# A minibinder against a transposase IS200-like domain

The target was a transposase IS200-like domain-containing protein from a marine sediment metagenome.

Target sequence: MPRQKRKLGISKIYHIIARGNERKDIFLDDEDKNKFIQIITNKKKKNEYTLYAYCLMNNHLHLLLKEEEDNISRVMRRINTAYAYYFNKKYNRIGHVFQNRFRSEPVENDRYLISLVRYIHNNPVKAAT

Starting binder sequence: DKIALLTFFLKELKREIRENAKFLMTGEELKEFIKEVFPYLYKEIKDISPEEIDKVIKKVNEQ

Here is the predicted structure of the unmutated complex.
Amino acid sequence: MPRQKRKLGISKIYHIIARGNERKDIFLDDEDKNKFIQIITNKKKKNEYTLYAYCLMNNHLHLLLKEEEDNISRVMRRINTAYAYYFNKKYNRIGHVFQNRFRSEPVENDRYLISLVRYIHNNPVKAAT
Amino acid sequence: DKIALLTFFLKELKREIRENAKFLMTGEELKEFIKEVFPYLYKEIKDISPEEIDKVIKKVNEQ
């Protein structure tokens, strides 16, 4: 819906960035990464949210996630709490694993439109096919 | 062609997230995502079968 300044996430699809506290690593081996994926794909209800994409870095992560029946803040709190419990138990730690606040930005058609225009201008042959 | 356009779209979506991101959605889920958020793109790719879209997703995930 191409209206100016509609800041609210009409699609309810968000790019989420969560970081380790003090920029510390949150994934130390592949098992840790697999555990996080298991947590975020193991929903407690049907369609609580939809996970479209992820990127797991050593000290932060990116998600492309659609807010469905639960709000994004509660989803992230549940996921981060579950992972922190696993991580702290595995590595005999106490305390926060993630920074308290995550960054979220709505995914909107306007950003893609700019990229598509760039595609057409930079690659006219590809755009014509 | 329509496959090239879809491939370009997914590569640009990865750049908006993170260049090494992995997509988990099925071809059917990707069509619904595009239909909901990018209706002009949907018009161009709606005839691509979900199976062909699965192949594009796999290819983009492997790059």

All structures and changes in binding described here were predicted by computation, and none was measured.

## The binder's first helix and adjoining loop

Each mutant was built on the best design so far, called the template, and compared with it. The first changed arginine 18 to leucine and phenylalanine 23 to asparagine, both in a binder loop. Arg18 had rested against the target's Cys55, Met57 and His62, and Phe23 against its Ala53. The predicted interface was worse than the template's, and no reliable binding position emerged. Both changes shortened a contacting side chain, but their effects could not be separated.

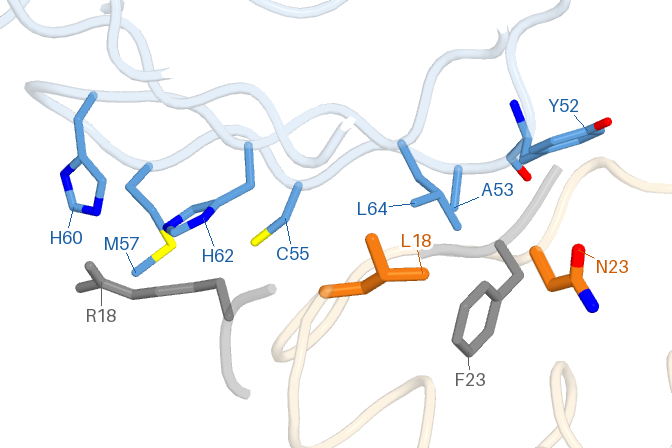
Arginine 18 to leucine and phenylalanine 23 to asparagine near target Ala53, Cys55, Met57 and His62, with old side chains gray, new ones orange and target residues blue. Here and below, any dashes link polar atoms that lie close in one sampled model; a bond that most other predictions lack is treated as absent in the text.

The next mutant changed aspartate 1 to glutamine and isoleucine 17 to serine. Asp1 had no persistent contact, while Ile17, in the first helix, touched the target's Leu64. In the prediction this looked like a worse binder, and its placement was uncertain. Lost nonpolar contact at position 17 was a plausible cause, although the pair did not establish it.

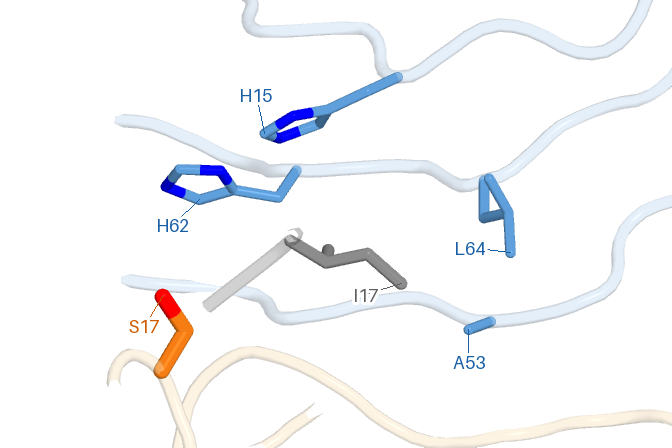
Isoleucine 17 to serine, laid onto the earlier design's pose, with target His15, Ala53, His62 and Leu64.

Changing isoleucine 17 to threonine altered the contact with target Leu64 alone. The mutant was predicted to lose affinity and could not be placed with confidence. Threonine is branched like isoleucine but smaller and polar, which suggested that this strand of the target needed a larger hydrocarbon partner.

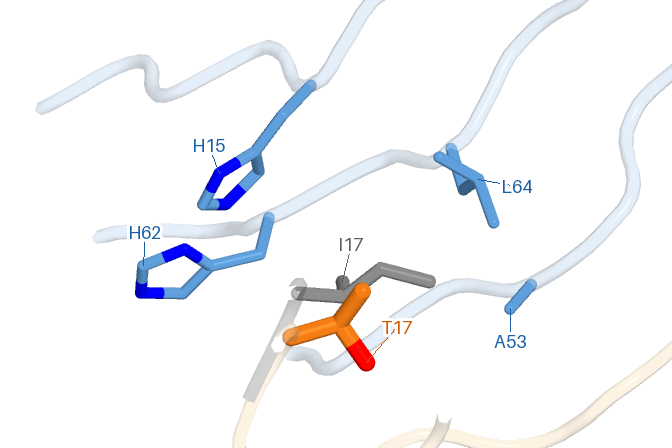
Isoleucine 17 to threonine, with target His15, Ala53, His62 and Leu64.

## The second helix and the face of the first

Glutamate 36, in the binder's second helix, formed a salt bridge with the target's Lys66 and was changed to aspartate. The computed interface was about as good as the template's, which stayed in place. Asp36 made the same bridge, so the pairing apparently tolerated a shorter acid.

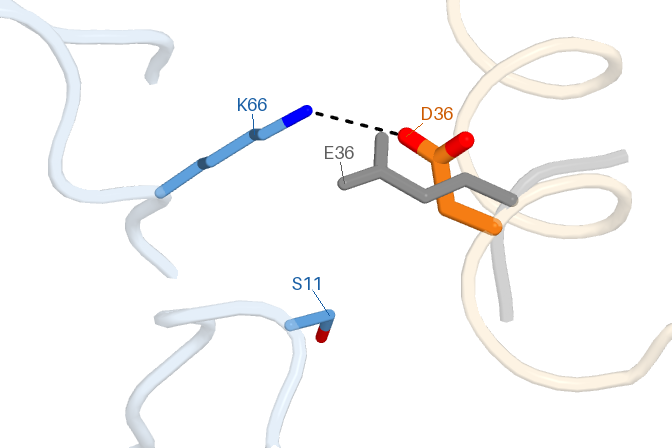
Glutamate 36 to aspartate, with target Ser11 and Lys66.

Leucine 13 to histidine was then combined with glutamate 36 to asparagine. Leu13, in the first helix, had touched target Leu64, and Glu36 had paired with target Lys66. The mutant looked like a worse binder in the model, with no dependable pose. It had put a polar ring at a nonpolar contact and removed a paired charge, and either could have been responsible.

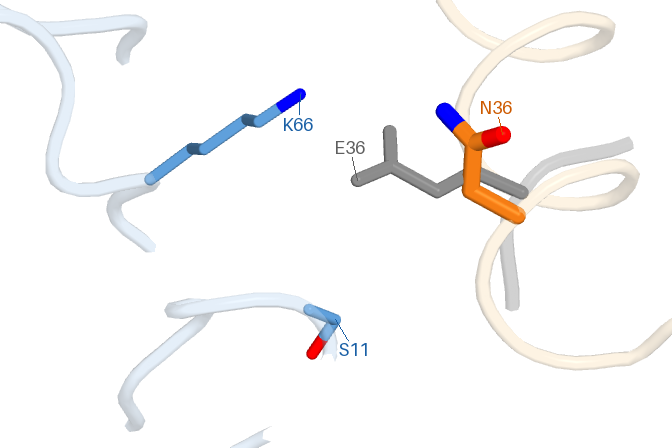
Glutamate 36 to asparagine, with target Ser11 and Lys66.

Phenylalanine 8, which lay in the first helix against the target's Tyr119, was changed to glutamate. Predicted affinity stayed about the same, and the template was kept. The mutant's pose was uncertain, however, so its contacts could not explain the result.

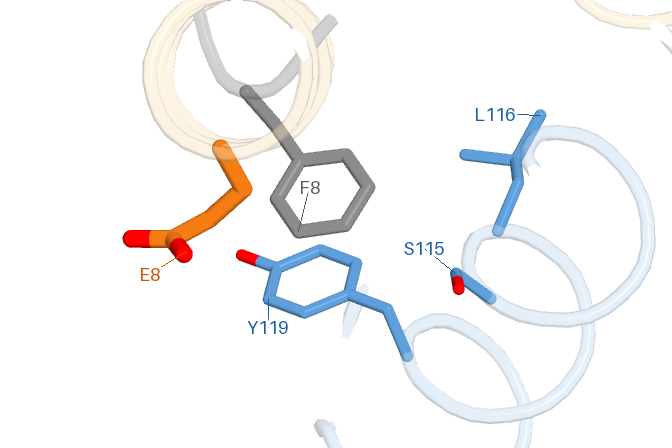
Phenylalanine 8 to glutamate, with target Ser115, Leu116 and Tyr119.

Alanine 4, a turn earlier and without a lasting target contact, was changed to lysine. The modelled interface was roughly equal to the template's, and the change was not adopted. Lys4 found no steady partner either, which probably explained its lack of effect.

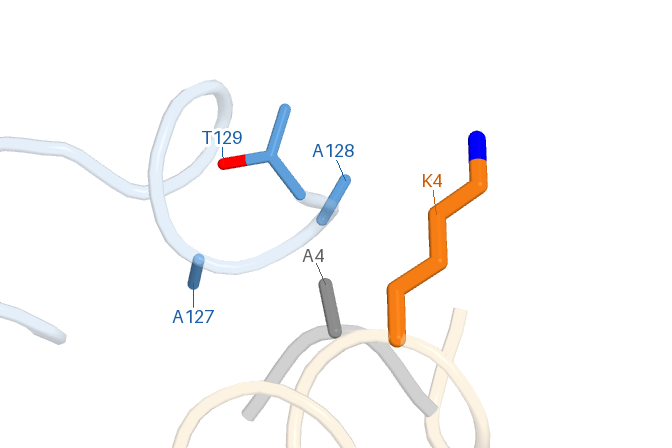
Alanine 4 to lysine, with target Ala127, Ala128 and Thr129.

Valine 37, in the second helix, was changed to aspartate. It had only grazed the target's Ser11, Ile13, Val107 and Asn109. The mutant was predicted to be a worse binder, and no trustworthy pose was found. A short acid may have been costly to bury near the target's Ile13 and Val107, even though valine had made little contact.

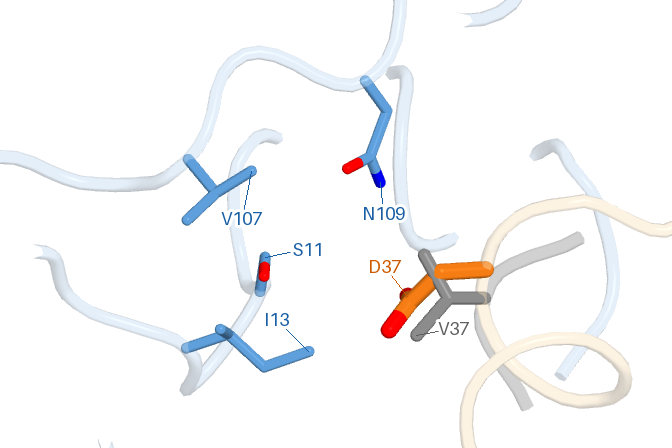
Valine 37 to aspartate, with target Ser11, Ile13, Val107 and Asn109.

Phenylalanine 8, the partner of target Tyr119, was next changed to serine. The mutant kept roughly the same computed affinity and did not replace the template. Ser8 still touched Tyr119. Together with the glutamate result, this suggested that the aromatic ring contributed little on this template.

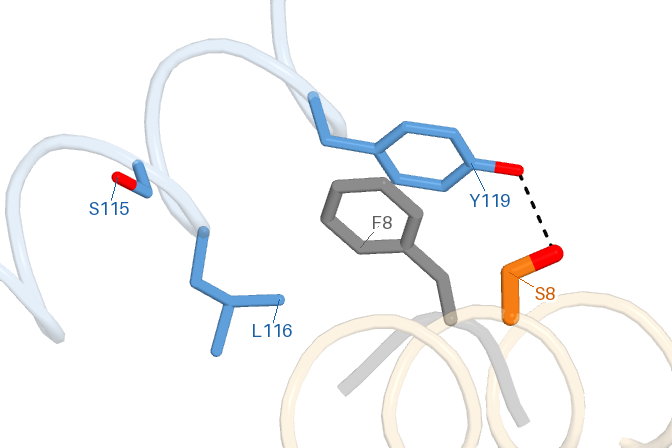
Phenylalanine 8 to serine, with target Ser115, Leu116 and Tyr119.

## The third helix and both ends of the first

Tyrosine 40, in the binder's third helix, had no steady contact with the target and was changed to glutamate. The predicted interface was far better, and this mutant became the template. Glu40 lay against the target's His121, and the binder shifted its position. Its Leu5 reached target Ala127 and Ala128 and its Phe9 reached target Val117, while its Phe8 left target Tyr119. A carboxylate can pair favorably with histidine, but much of the gain may have come from the new seating of the first helix against nonpolar surface.

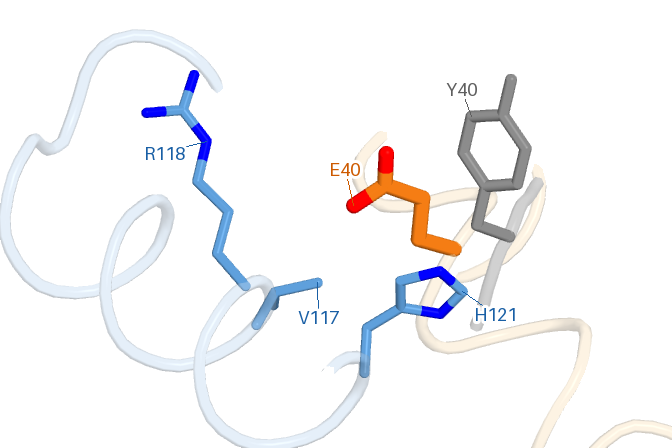
Tyrosine 40 to glutamate, with target Val117, Arg118 and His121.

Leucine 5 to valine was paired with isoleucine 17 to leucine. Leu5 had covered the target's Ile120, Ala127 and Ala128. Ile17 had touched target Leu64, and its backbone had hydrogen-bonded to target His15 and His62. The mutant looked neither better nor worse in the prediction, so the template stood. Val5 only brushed target Ile120, Pro124 and Ala128, while Leu17 lay against His15 and Leu64 without those hydrogen bonds. Keeping both positions nonpolar probably preserved enough contact, although opposing effects could have cancelled.

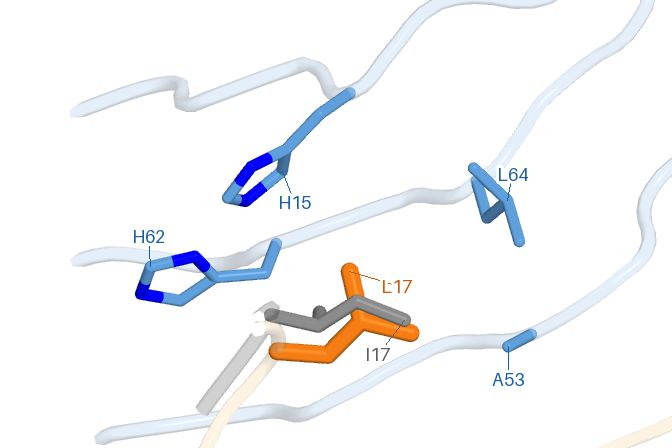
Isoleucine 17 to leucine, with target His15, Ala53, His62 and Leu64.

## The second helix and the loop along the target's strands

Valine 37, which now touched the target's Val107 and Glu108, was changed to lysine. The mutant suffered a large predicted loss of affinity. Lys37 lay against target Ile13 and formed no salt bridge. Binder Leu13 gained contact with target Leu64, but binder Leu5 lost target Ala127 and Ala128, and binder Glu12 lost a hydrogen bond to target Tyr112. An unpaired charge seemed to have disturbed the seating of the first helix.

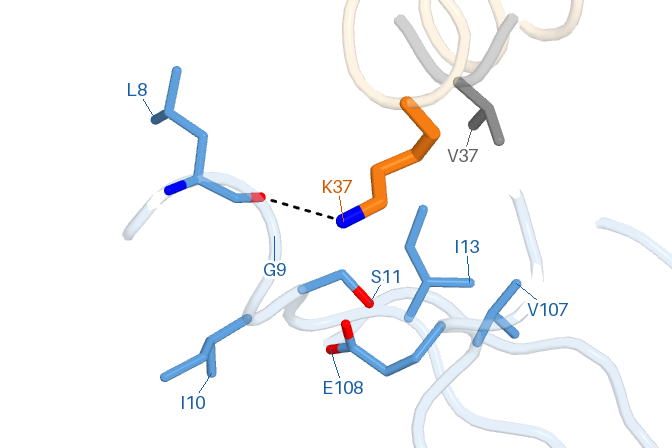
Valine 37 to lysine, with target Ser11, Ile13, Val107 and Glu108.

Leucine 24, in the binder's loop, was changed to valine. It had touched the target's Leu51 and Tyr54 and shared a backbone hydrogen bond with its Tyr52. The computed interface was better than the template's, and the change was carried forward. Val24 kept these interactions and also packed against Tyr52. Elsewhere, binder Glu29 reached target Thr50 and binder Phe33 reached target Leu64. Valine favors an extended backbone, which may have helped the loop lie along the target's strand.

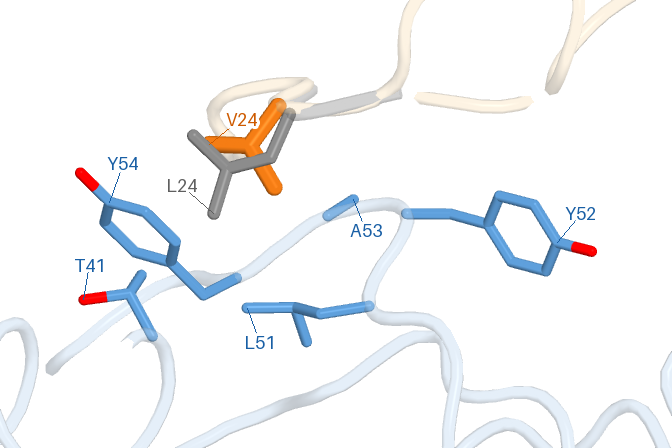
Leucine 24 to valine, with target Leu51, Tyr52, Ala53 and Tyr54.

Valine 37 to lysine was tried on this new template, where the valine still touched target Val107 and Glu108. In the model it looked like a far worse binder. Lys37 contacted target Ile13 and Val107 and hydrogen-bonded to the latter's backbone, while binder Glu16 formed a salt bridge with target Arg111. The lysine again lacked an acidic partner, and the same contacts of binder Leu5 and Glu12 were lost, which apparently outweighed the new bonds.

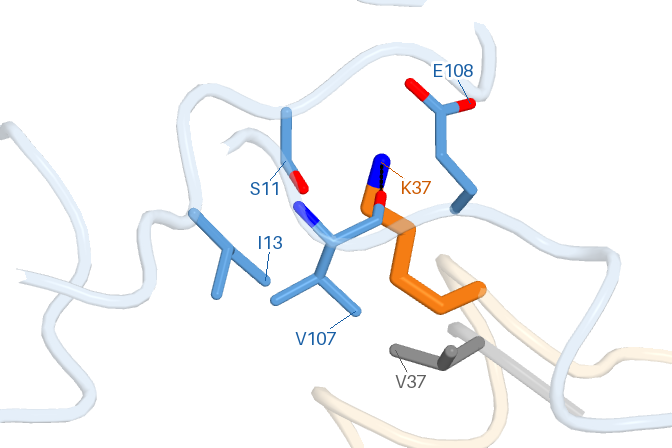
Valine 37 to lysine, with target Ser11, Ile13, Val107 and Glu108.

## The target's surface from Val107 to His121

Glutamate 16, in the binder's first helix, was changed to tryptophan. It had touched the target's Asp110, Tyr112 and Leu113, placing its negative charge close to that of Asp110. The mutant was predicted to keep its affinity, and the template was retained. Trp16 held these contacts, added target His15 and Val107, and hydrogen-bonded to Asp110. Binder Phe8 and Phe9 also gained contacts, but binder Glu12, Phe33 and Val37 lost some. The bulky ring seemed to redistribute the packing, perhaps offsetting any relief of charge repulsion.

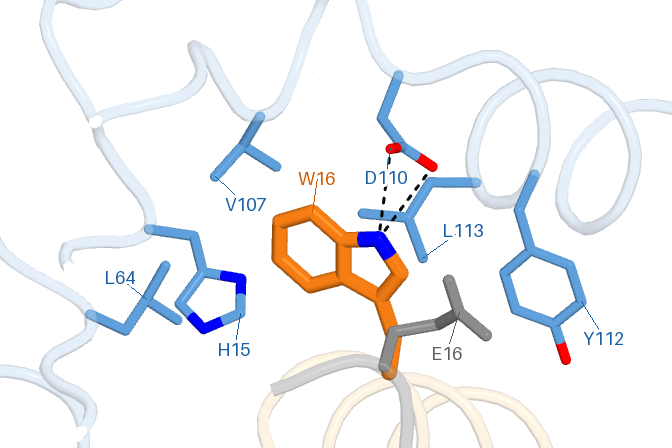
Glutamate 16 to tryptophan, with target His15, Val107, Asp110, Tyr112 and Leu113.

Glutamate 40, which lay against target His121, was changed to lysine. The modelled interface was worse than the template's. Lys40 had no steady contact, and the binder shifted. Its Leu5 left target Ile120, Ala127 and Ala128, while its Phe8, Glu16 and Phe38 found target Tyr119, Arg111 and Tyr112, respectively. This partly resembled the arrangement with tyrosine at position 40, suggesting that the acid itself helped to set the pose.

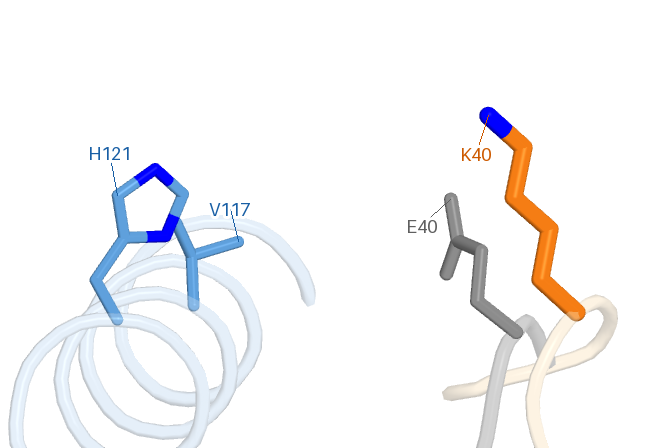
Glutamate 40 to lysine, with target Val117 and His121.

Glutamate 16 to lysine was combined with valine 37 to lysine. Glu16 had faced the like-charged target Asp110 and touched Tyr112 and Leu113, and Val37 had touched target Val107 and Glu108. The mutant was predicted to gain affinity and became the template. Lys16 formed a salt bridge with Asp110. Lys37 formed another with Glu108, lay against target Ile13 and hydrogen-bonded to the backbone of target Ser11. Binder Phe38 also reached Glu108, although the contacts that binder Glu29 and Phe33 had gained alongside Val24 were lost.

Lys37 alone had been strongly unfavorable on the same template, so its effect depended on position 16. Turning repulsion into attraction there may have held the binder where Lys37 could reach its acidic partner. Lys16 was never tested alone, so the gain could be credited only to the pair.

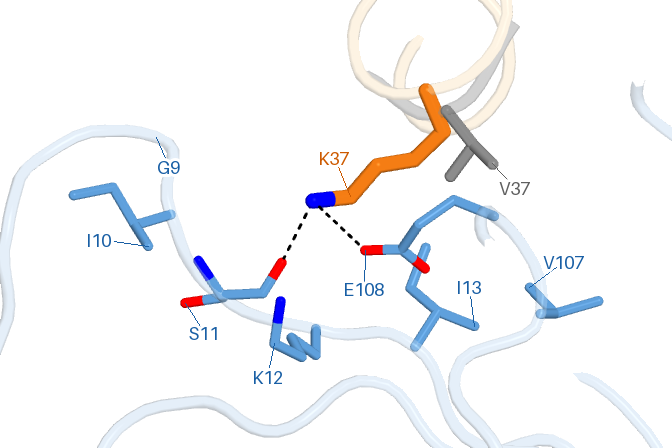
Valine 37 to lysine, with target Ser11, Ile13, Val107 and Glu108.

Lysine 37, with its bonds to target Ser11 and Glu108 and its contact with Ile13, was changed to arginine. The predicted interface was far worse than the template's. Arg37 still touched Ser11 and Glu108 but made neither the hydrogen bond nor the salt bridge, and binder Phe38 lost its contact with Glu108. The broad guanidinium group probably could not fit where lysine's compact amino group had served both partners.

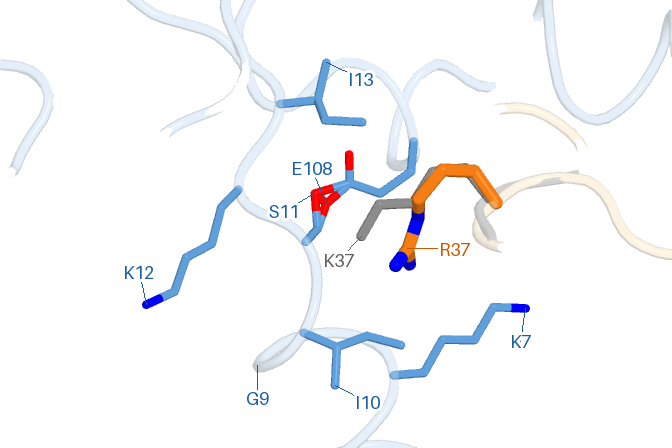
Lysine 37 to arginine, with target Ser11, Ile13 and Glu108.

## The whole interface

The best design carried Lys16, Val24, Lys37 and Glu40. It was predicted to bind far better than the starting design, and its interface was modelled with confidence.

Final binder sequence: DKIALLTFFLKELKRKIRENAKFVMTGEELKEFIKEKFPELYKEIKDISPEEIDKVIKKVNEQ

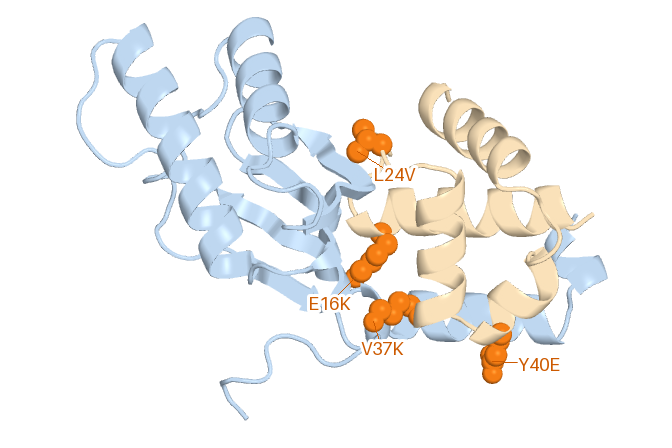
The final complex, with the target pale blue, the binder pale orange and the side chains that differ from the start as orange spheres.

Along the target's strands, the predictions favored a binder loop whose residues 22, 24 and 25 made backbone hydrogen bonds to target Tyr54 and Tyr52, with valine preferred to leucine at 24. They also favored a sizeable nonpolar residue at binder position 17 against target Leu64. Against the target's helical surface from Leu113 to Ala128, the model placed the binder's nonpolar Leu5, Phe8, Phe9, Leu13, Phe38 and Leu41, although not all were tested individually.

Around these contacts, the predictions favored glutamate at binder position 40 beside target His121, and lysines at 16 and 37 together, facing target Asp110 and Glu108. Either acid served at binder position 36, opposite target Lys66. They disfavored a small polar residue at 17, tyrosine or lysine at 40, aspartate or arginine at 37, and lysine at 37 while position 16 remained glutamate.